# Fitting a nanobody to a DUF2922 protein

How does a binder cover a greasy patch while also satisfying the polar backbone beside it? That is the problem posed by this site on a DUF2922 domain-containing protein from Eubacteriales, where hydrophobic side chains from a helix, a strand and a loop meet.

Target sequence: MKGGIFKMADKSLVMTFINQEGTRANITLPGVKDNITQQEVSVVMDTIIAGNVFASSGGDLLSKHSAQVTERNVTELNVR

Starting nanobody (VHH): QVQLVESGGGLVQAGGSLRLSCGASGTTSRFLVMGWYRQASGKQRELVASIILESYTKYADSVKGRFTISRDNAKNTVYLQMNSLKPEDTAVYYCKAAGNRGGVPSVYWGQGTQVTVSS

Folding the sequences together gives this model.
């Protein structure tokens, strides 16, 4: 008998940069693959900086601060 | 040799619409970042709109609600839909793309396309 509970996962990549004013600026990409690696994220962040197509409220993005993968899990409950 | 080529510029009446396209040749790799800049005569080049992959977009305040950036990753092409055009939108519009090859970022510019909005 299969249970009435199942999970759904949705992963997002949150990238934090330091801008020209020295403050933090975030860019979030939804729907990232499950096996994204630290090196792949570093390359993405380097490319975003080099592209220089985003202005934060504190100016251009200059360097990488940090990154994290967040995950939202949804468990539907069988209430019928 | 990677080249970005803009198209779709021209002369249009105020209140009209144009759709700019920017295609890439000389590469099969998808660009992570693509964007549109513009430069009016006598002014500095300014960011108009940018997109990461197909999801994260950013717009200059002066074009929000009127311009929409989008891309077709299968063709390595970026578009700028420009609605409710104003004479102030008159400029040369440039495409920019950034990618990565072997861990090394690379950045390319197009040669530009003129947009002229008459009153």
């Amino acid at each position: 008998m299969k249970g009435g509970i199942f999970k759904m996962a949705d992963k997002s990549l949150v990238m934090t940069f330091i801008n020209q004013e020295g403050t933090r600026a975030n860019i979030t990409l939804p729907g990232v693959k499950d096996n994204i690696t630290q090196q792949e994220v570093s390359v993405v962040m380097d490319t975003i900086i080099a592209g220089n197509v985003f202005a934060s409220s504190g100016g251009d993005l200059l360097s990488k601060h940090s990154a994290q993968v967040t995950e939202r899990n949804v468990t539907e409950l069988n209430v019928r | 040799q990677v080249q970005l080529v803009e198209s779709g510029g021209g002369l249009v009446q105020a209140g009209g619409s144009l759709r700019l396209s920017c295609g890439a040749s000389g590469t099969t790799s998808r660009f992570l970042v693509m964007g549109w800049y513009r430069q009016a005569s006598g002014k500095q080049r300014e960011l108009v709109a940018s997109i990461i992959l197909e999801s994260y977009t950013k717009y200059a305040d002066s074009v929000k609600g009127r311009f929409t950036i989008s891309r077709d990753n299968a063709k390595n092409t970026v578009y700028l839909q420009m609605n409710s055009l104003k004479p102030e939108d008159t400029a040369v519009y440039y495409c920019k793309a950034a990618g990565n090859r072997g861990g090394v970022p690379s950045v390319y510019w197009g040669q530009g396309t003129q947009v002229t909005v008459s009153s």

Residues are numbered sequentially along each chain, not by an antibody scheme. The nanobody's CDR1 and CDR3 loops meet the target helix, CDR2 reaches the strand, and framework residues help surround the target loop carrying Val53 and Phe54. Nothing here has been assayed: all structures and binding outcomes are predictions. Each trial modifies the running best, and only improvements carry forward.

1. Binder Leu32 rests on target Val44 and Thr47, and binder Tyr56 on target Ile27 and Phe54. Is it true that L32Y+Y56T would impair recognition? True, predicted recognition is impaired. Both positions keep their partners, and Thr56 adds a hydrogen bond to the target Thr28 backbone. That bond may not repay the loss of an aromatic ring, though Tyr32 could also be responsible.

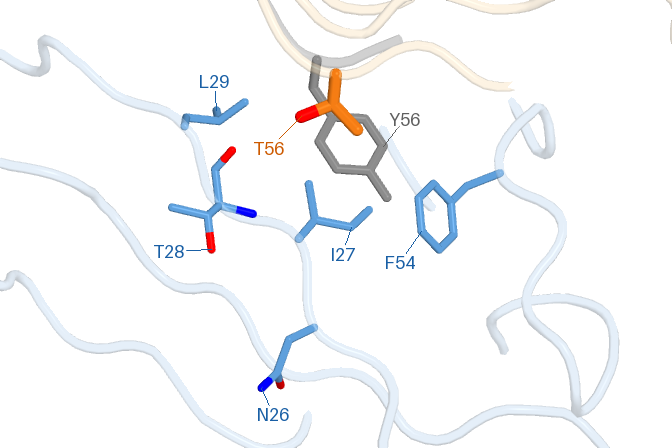
Y56T, with the old side chain gray, the new one orange, and target residues including Ile27, Thr28 and Phe54 blue. Dashes in these pictures mark polar contacts in a single prediction; the text goes by what most predictions agree on, which may be fewer bonds.

2. Binder Val33 sits against target Ile48 and Val53, while binder Ser106 has no lasting contact. How does V33L+S106G affect binding? Unfavourably: predicted binding suffers. Leu33 reaches the same residues, but the nanobody shifts, perhaps to accommodate the longer side chain or because glycine loosens CDR3.

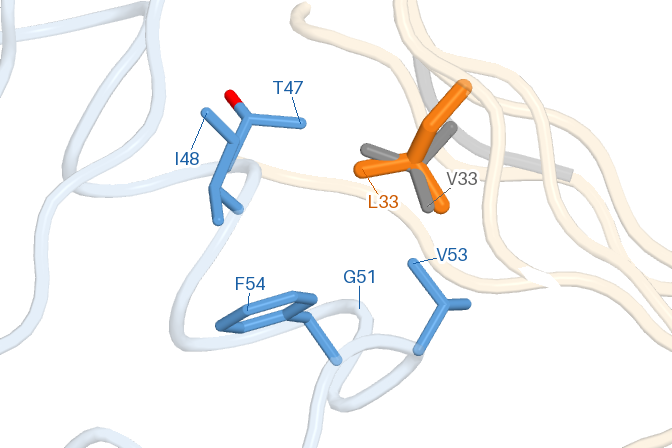
V33L beside target Ile48, Val53 and Phe54.

3. Binder Lys96 hydrogen-bonds to the target Gly51 backbone and touches target Val53, while binder Pro105 lies on target Asp46, Thr47 and Ala50. Would K96R+P105S compromise the hold? Yes, severely, in the prediction. No reliable binding geometry emerges, so contacts cannot explain the loss.

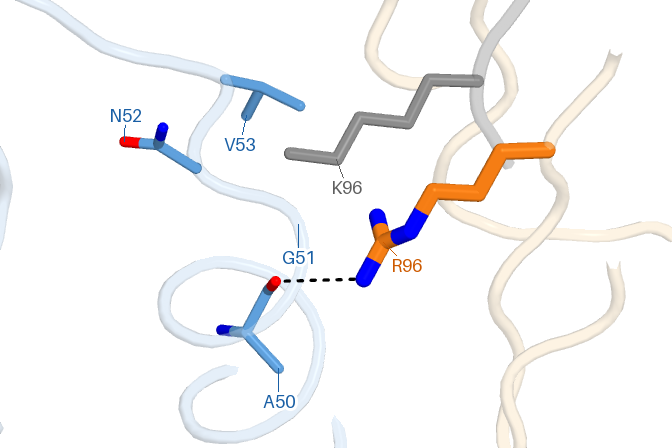
K96R near target Gly51, Asn52 and Val53.

4. Binder Gly99 grazes target Thr47, and binder Ser106 has no regular partner. Gain, loss or no change from G99Y+S106L? A predicted gain, making this the running best. Neither position engages the target further, but binder Val33 picks up target Thr47. The benefit may be indirect, through the shape of CDR3.

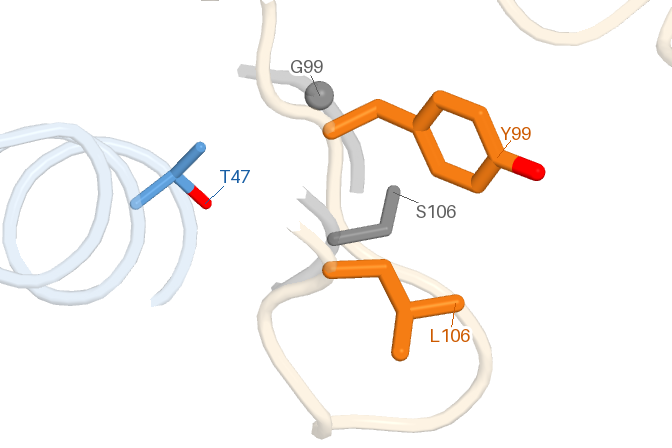
G99Y+S106L with target Thr47.

5. Binder Ser50 touches target Val53 and hydrogen-bonds to its backbone, while binder Pro105 covers target Asp46 and Ala50. How should S50F+P105N compare with the running best? Binding is expected to be greatly impaired. Asn105 gains hydrogen bonds to target Asp46 and Thr47, but Phe50 cannot make serine's bond, and binder Tyr37 loses target Val53. The new ring may crowd the target loop.

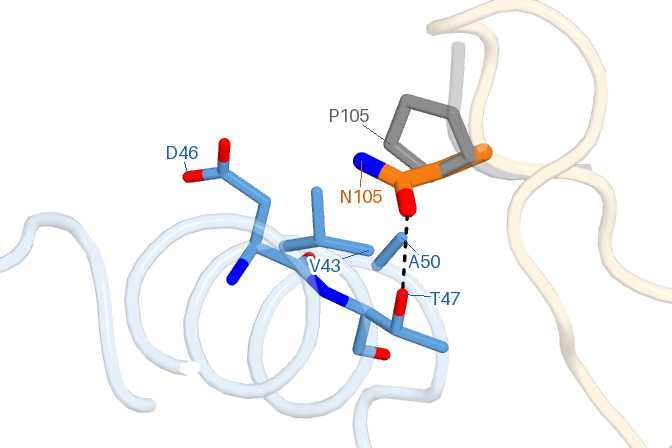
P105N beside target Asp46, Thr47 and Ala50.

6. Binder Ile52 nestles among target Ile27, Leu29 and Ile48, while binder Lys58 skims target Ala55. Is it true that I52W+K58L would impair recognition? True, predicted recognition falls sharply. The complex is too uncertain to read, though tryptophan may be too large for this hollow.

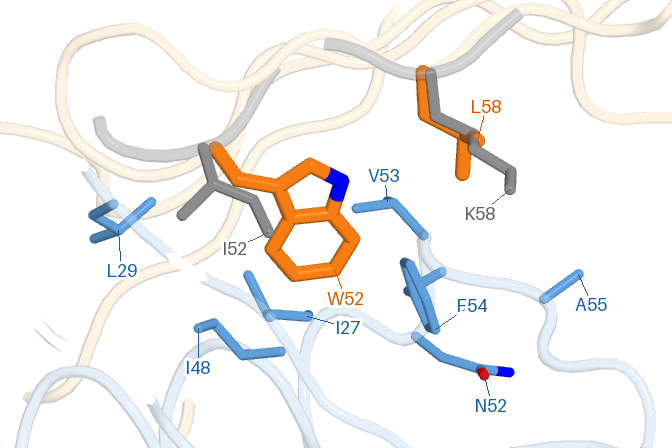
I52W+K58L laid onto the earlier pose, with target Ile27, Leu29, Ile48 and Ala55.

7. Binder Ser50 and Lys96 hydrogen-bond to the target backbone at Val53 and Gly51, respectively. What does S50R+K96L do to binding? Predicted binding suffers badly, with no dependable placement of the nanobody. Adding a bulky charge at one backbone contact while removing the donor at the other plausibly disrupts the fit.

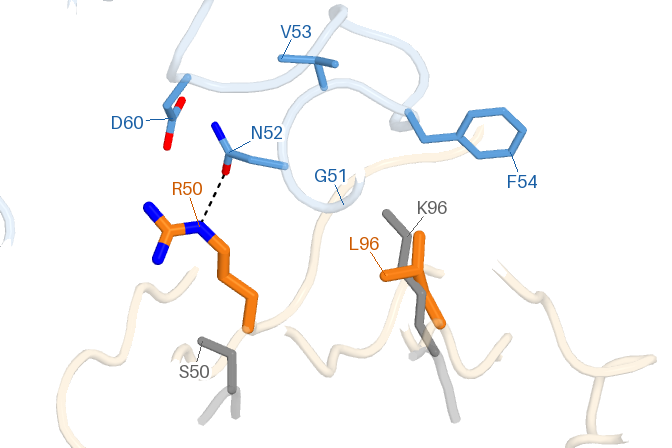
S50R+K96L near target Gly51, Val53 and Phe54.

8. Binder Val33 contacts target Thr47, Ile48 and Val53, and binder Lys96 bonds to target Gly51. Would V33I+K96T compromise the hold? Yes, the modelled hold weakens. Ile33 keeps valine's partners, whereas Thr96 loses the hydrogen bond and only brushes target Val53. Threonine is probably too short, although isoleucine may contribute.

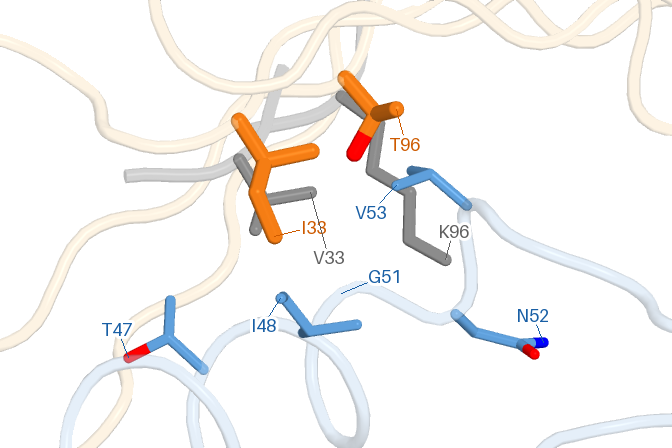
V33I+K96T with target Thr47, Ile48, Gly51 and Val53.

9. Binder Val33 has those same partners, and binder Val107 leans on target Ala50. Gain, loss or no change from V33I+V107A? A large predicted loss. Ile33 retains its contacts, and binder Ser50 and Ile52 gain target Phe54, but Ala107 merely grazes target Gly51. Uncovering the end of the helix may be costly, as may extra bulk at binder position 33.

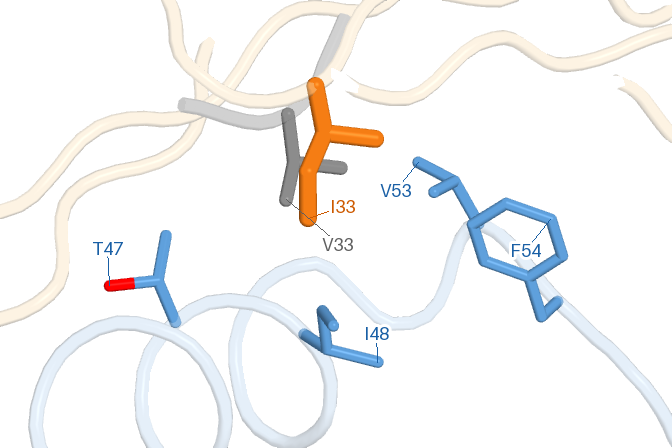
V33I among target Thr47, Ile48, Val53 and Phe54.

10. Binder Ser50 bonds to the target Val53 backbone, and binder Leu53 touches target Leu29. Where should S50A+L53D stand against the running best? Predicted binding is comparable, and the pair is not kept. Ala50 still touches target Val53 without the hydrogen bond, while binder Asp53 leaves target Leu29. This suggests that serine's bond is dispensable when the replacement is small.

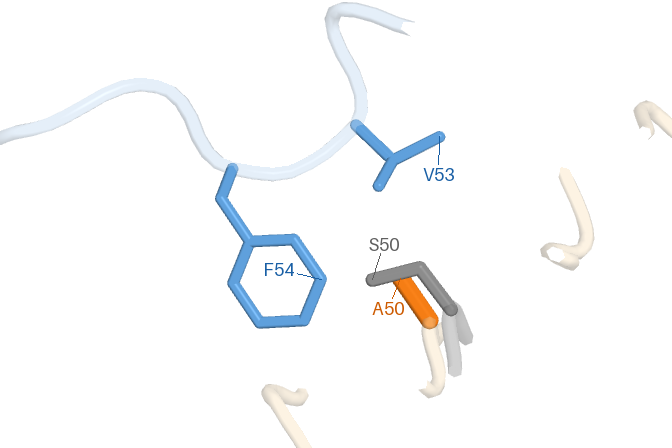
S50A beside target Val53 and Phe54.

11. Binder Val33 spans target Thr47, Ile48 and Val53, while binder Lys96 bonds to target Gly51. Is it true that V33I+K96H would impair recognition? True, and the predicted damage is large. His96 preserves the backbone bond, but binder Ile33, Tyr37 and Ser50 all lose target Val53. That bond apparently cannot compensate for a disturbed grip on the loop.

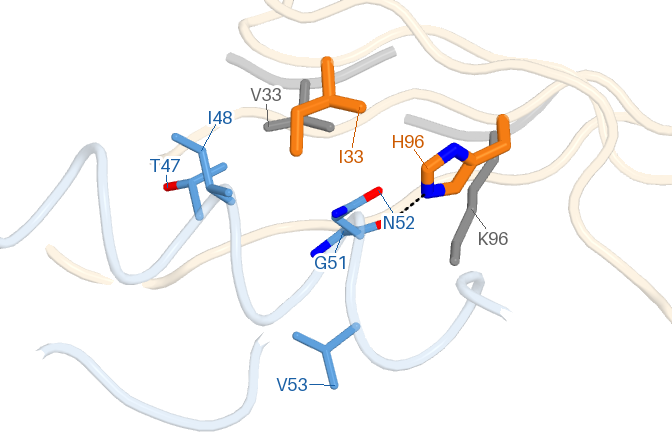
V33I+K96H with target Ile48, Gly51 and Val53.

12. Binder Tyr99 brushes target Thr47, and binder Pro105 rests on target Asp46 and Ala50. What is the effect of Y99L+P105R? Very unfavourable for predicted binding. No trustworthy arrangement is found, so there are no contacts to interpret. Proline's rigid ring may help hold CDR3 in shape.

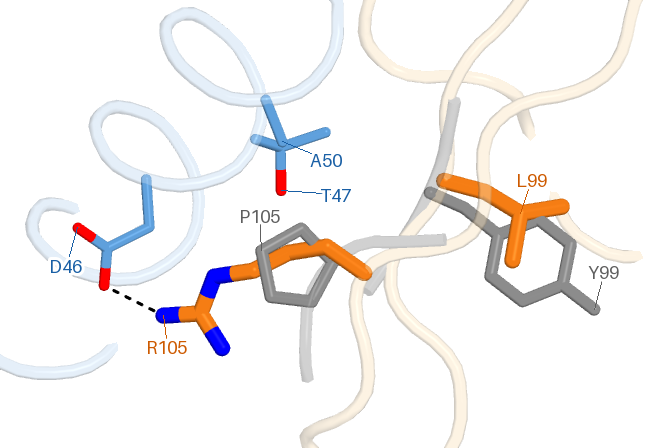
Y99L+P105R near target Asp46, Thr47 and Ala50.

13. Binder Ser29 makes no persistent contact, and binder Lys58 scarcely reaches target Ala55. Would S29R+K58Q compromise the hold? Unlikely: it is predicted to tighten, and both substitutions join the running best. Gln58 lies against target Phe54 and Ala55 and hydrogen-bonds to the latter's backbone. Arg29 finds no stable partner, so glutamine is the likelier contributor, though neither is tested alone.

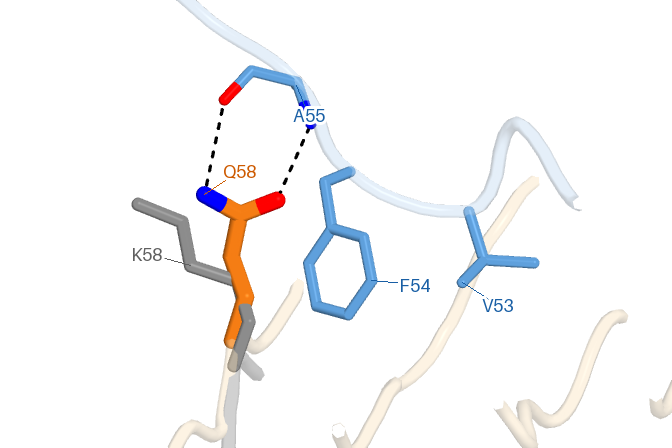
K58Q beside target Val53, Phe54 and Ala55.

14. Binder Val33 now touches target Thr47, Ile48, Val53 and Phe54, while binder Val107 covers target Ala50. Gain, loss or no change from V33Y+V107N? A heavy predicted loss, leaving the binding geometry unresolved. Tyrosine may overfill valine's space, and asparagine is a polar substitute at a nonpolar contact.

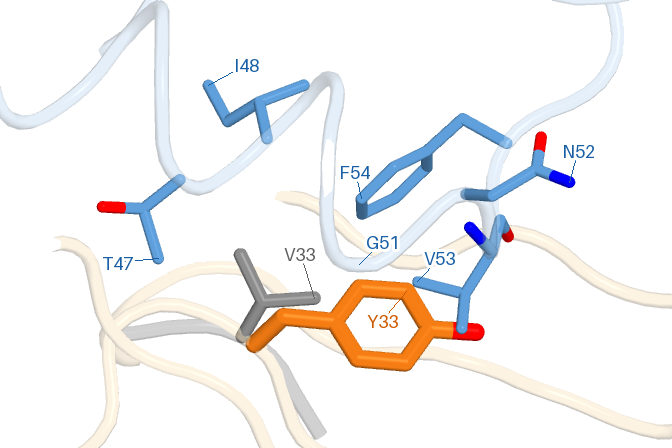
V33Y laid onto the earlier pose, with target Thr47, Ile48, Val53 and Phe54.

15. Binder Gln58 and Lys96 hydrogen-bond to the target backbone at Ala55 and Gly51, respectively. How should Q58M+K96L fare against the running best? Binding is expected to be much weaker. Both bonds vanish, the nanobody shifts, and binder Tyr37 loses target Val53. Met58 keeps glutamine's packing, suggesting that nonpolar contact cannot replace this pair of polar links.

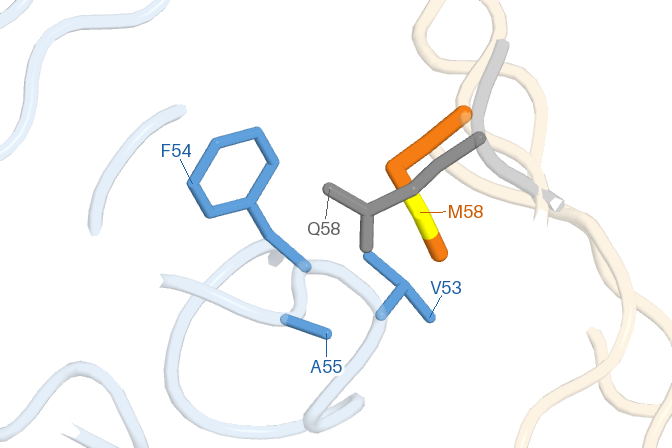
Q58M beside target Val53, Phe54 and Ala55.

16. Binder Asn100 lies against target Val43. Is it true that N100S would impair recognition? Not true: predicted recognition stays steady, and Asn100 is retained. Ser100 only skims target Val43 and Thr47, while binder Pro105 regains target Thr47. The asparagine contact seems either minor or readily offset.

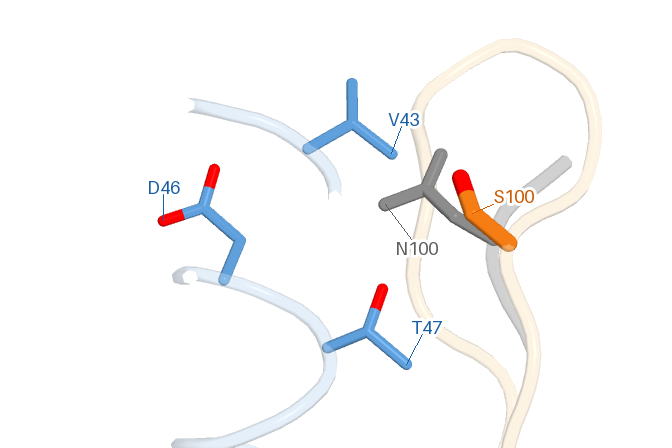
N100S near target Val43, Asp46 and Thr47.

17. Binder Ile52 contacts target Ile27, Leu29, Ile48 and Phe54, and binder Ser55 meets target Pro30. How does I52F+S55T affect binding? Predicted binding suffers greatly. Phe52 trades target Ile27 for Met15 and Val44, while Thr55 leaves target Pro30. The ring may reach further at the expense of the surrounding fit, though threonine could share the blame.

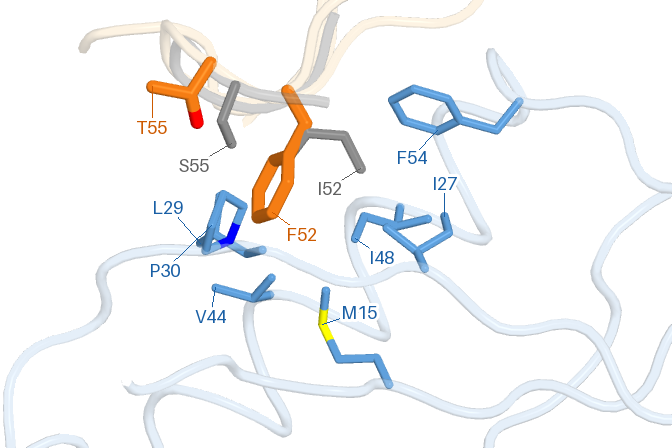
I52F+S55T among target Met15, Leu29, Pro30, Val44 and Phe54.

18. Binder Val33 is bordered by target Thr47, Ile48, Val53 and Phe54. Would V33D compromise the hold? Yes, the computed hold is far weaker. The nanobody adopts a different pose, with Asp33 against target Leu29 instead. Burying a carboxylate among the original, largely hydrophobic neighbours is probably too costly.

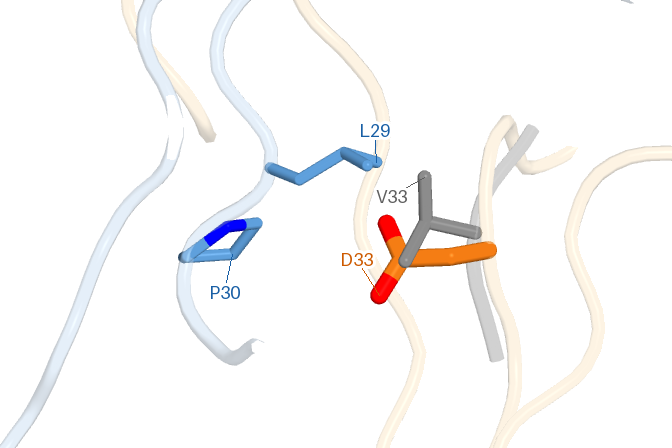
V33D with the old binder laid onto the new pose, near target Leu29 and Pro30.

19. Binder Ile52 sits among target Ile27, Leu29, Ile48 and Phe54. Gain, loss or no change from I52L? A predicted gain, and it becomes the running best. Leu52 keeps these partners except Ile27, and binder Val33 and Gln58 also shed some packing. The contacts do not explain the gain, but moving the side chain's branch point may ease the fit.

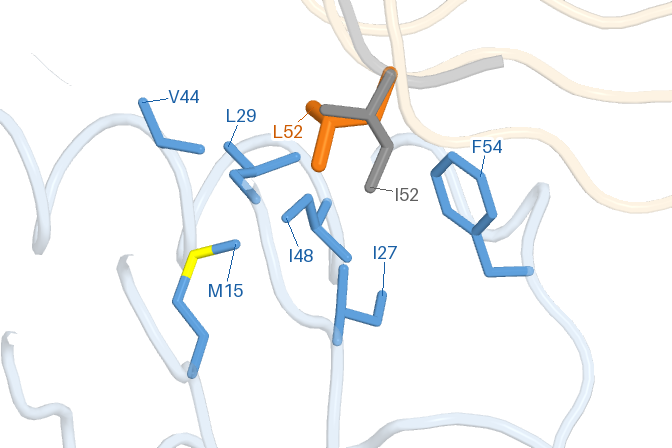
I52L among target Ile27, Leu29, Ile48 and Phe54.

The best design overall carries S29R+I52L+K58Q+G99Y+S106L. It is predicted to bind far better than the start, with a confidently modelled interface.

Final sequence: QVQLVESGGGLVQAGGSLRLSCGASGTTRRFLVMGWYRQASGKQRELVASILLESYTQYADSVKGRFTISRDNAKNTVYLQMNSLKPEDTAVYYCKAAYNRGGVPLVYWGQGTQVTVSS

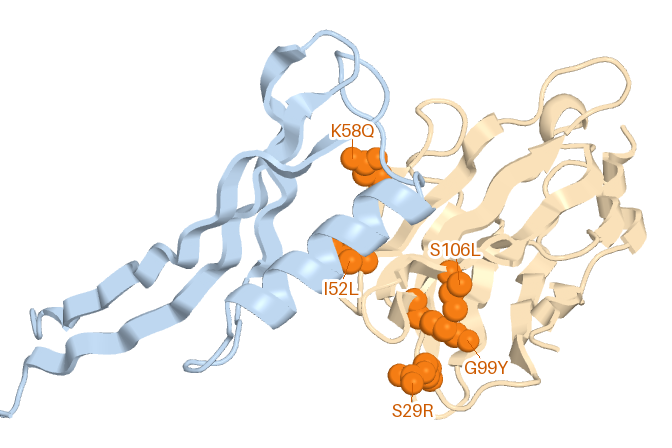
The final complex, with the target pale blue, the binder pale orange and the substituted side chains as orange spheres.

The predictions favor a closely fitted hydrophobic surface around target Ile48, Val53 and Phe54. On the binder, that means compact Val33 and aliphatic Leu52, supported by Tyr37, Leu47, Tyr56 and a small residue at position 50. Long polar side chains flank this core, with Lys96 reaching the target backbone at Gly51 and Gln58 reaching it at Ala55. Binder Leu32, Pro105 and Val107 supply nonpolar cover for the helix, while position 100 tolerates serine. Tyr99 and Leu106 are favored as a pair despite little direct contact.

The predictions argue against a negative charge at binder position 33. On the less direct evidence of paired substitutions, they also discourage extra bulk at positions 33, 50 and 52, and replacing Lys96, Pro105 or Val107. They favor preserving the fit around the target loop over adding contacts that disturb it.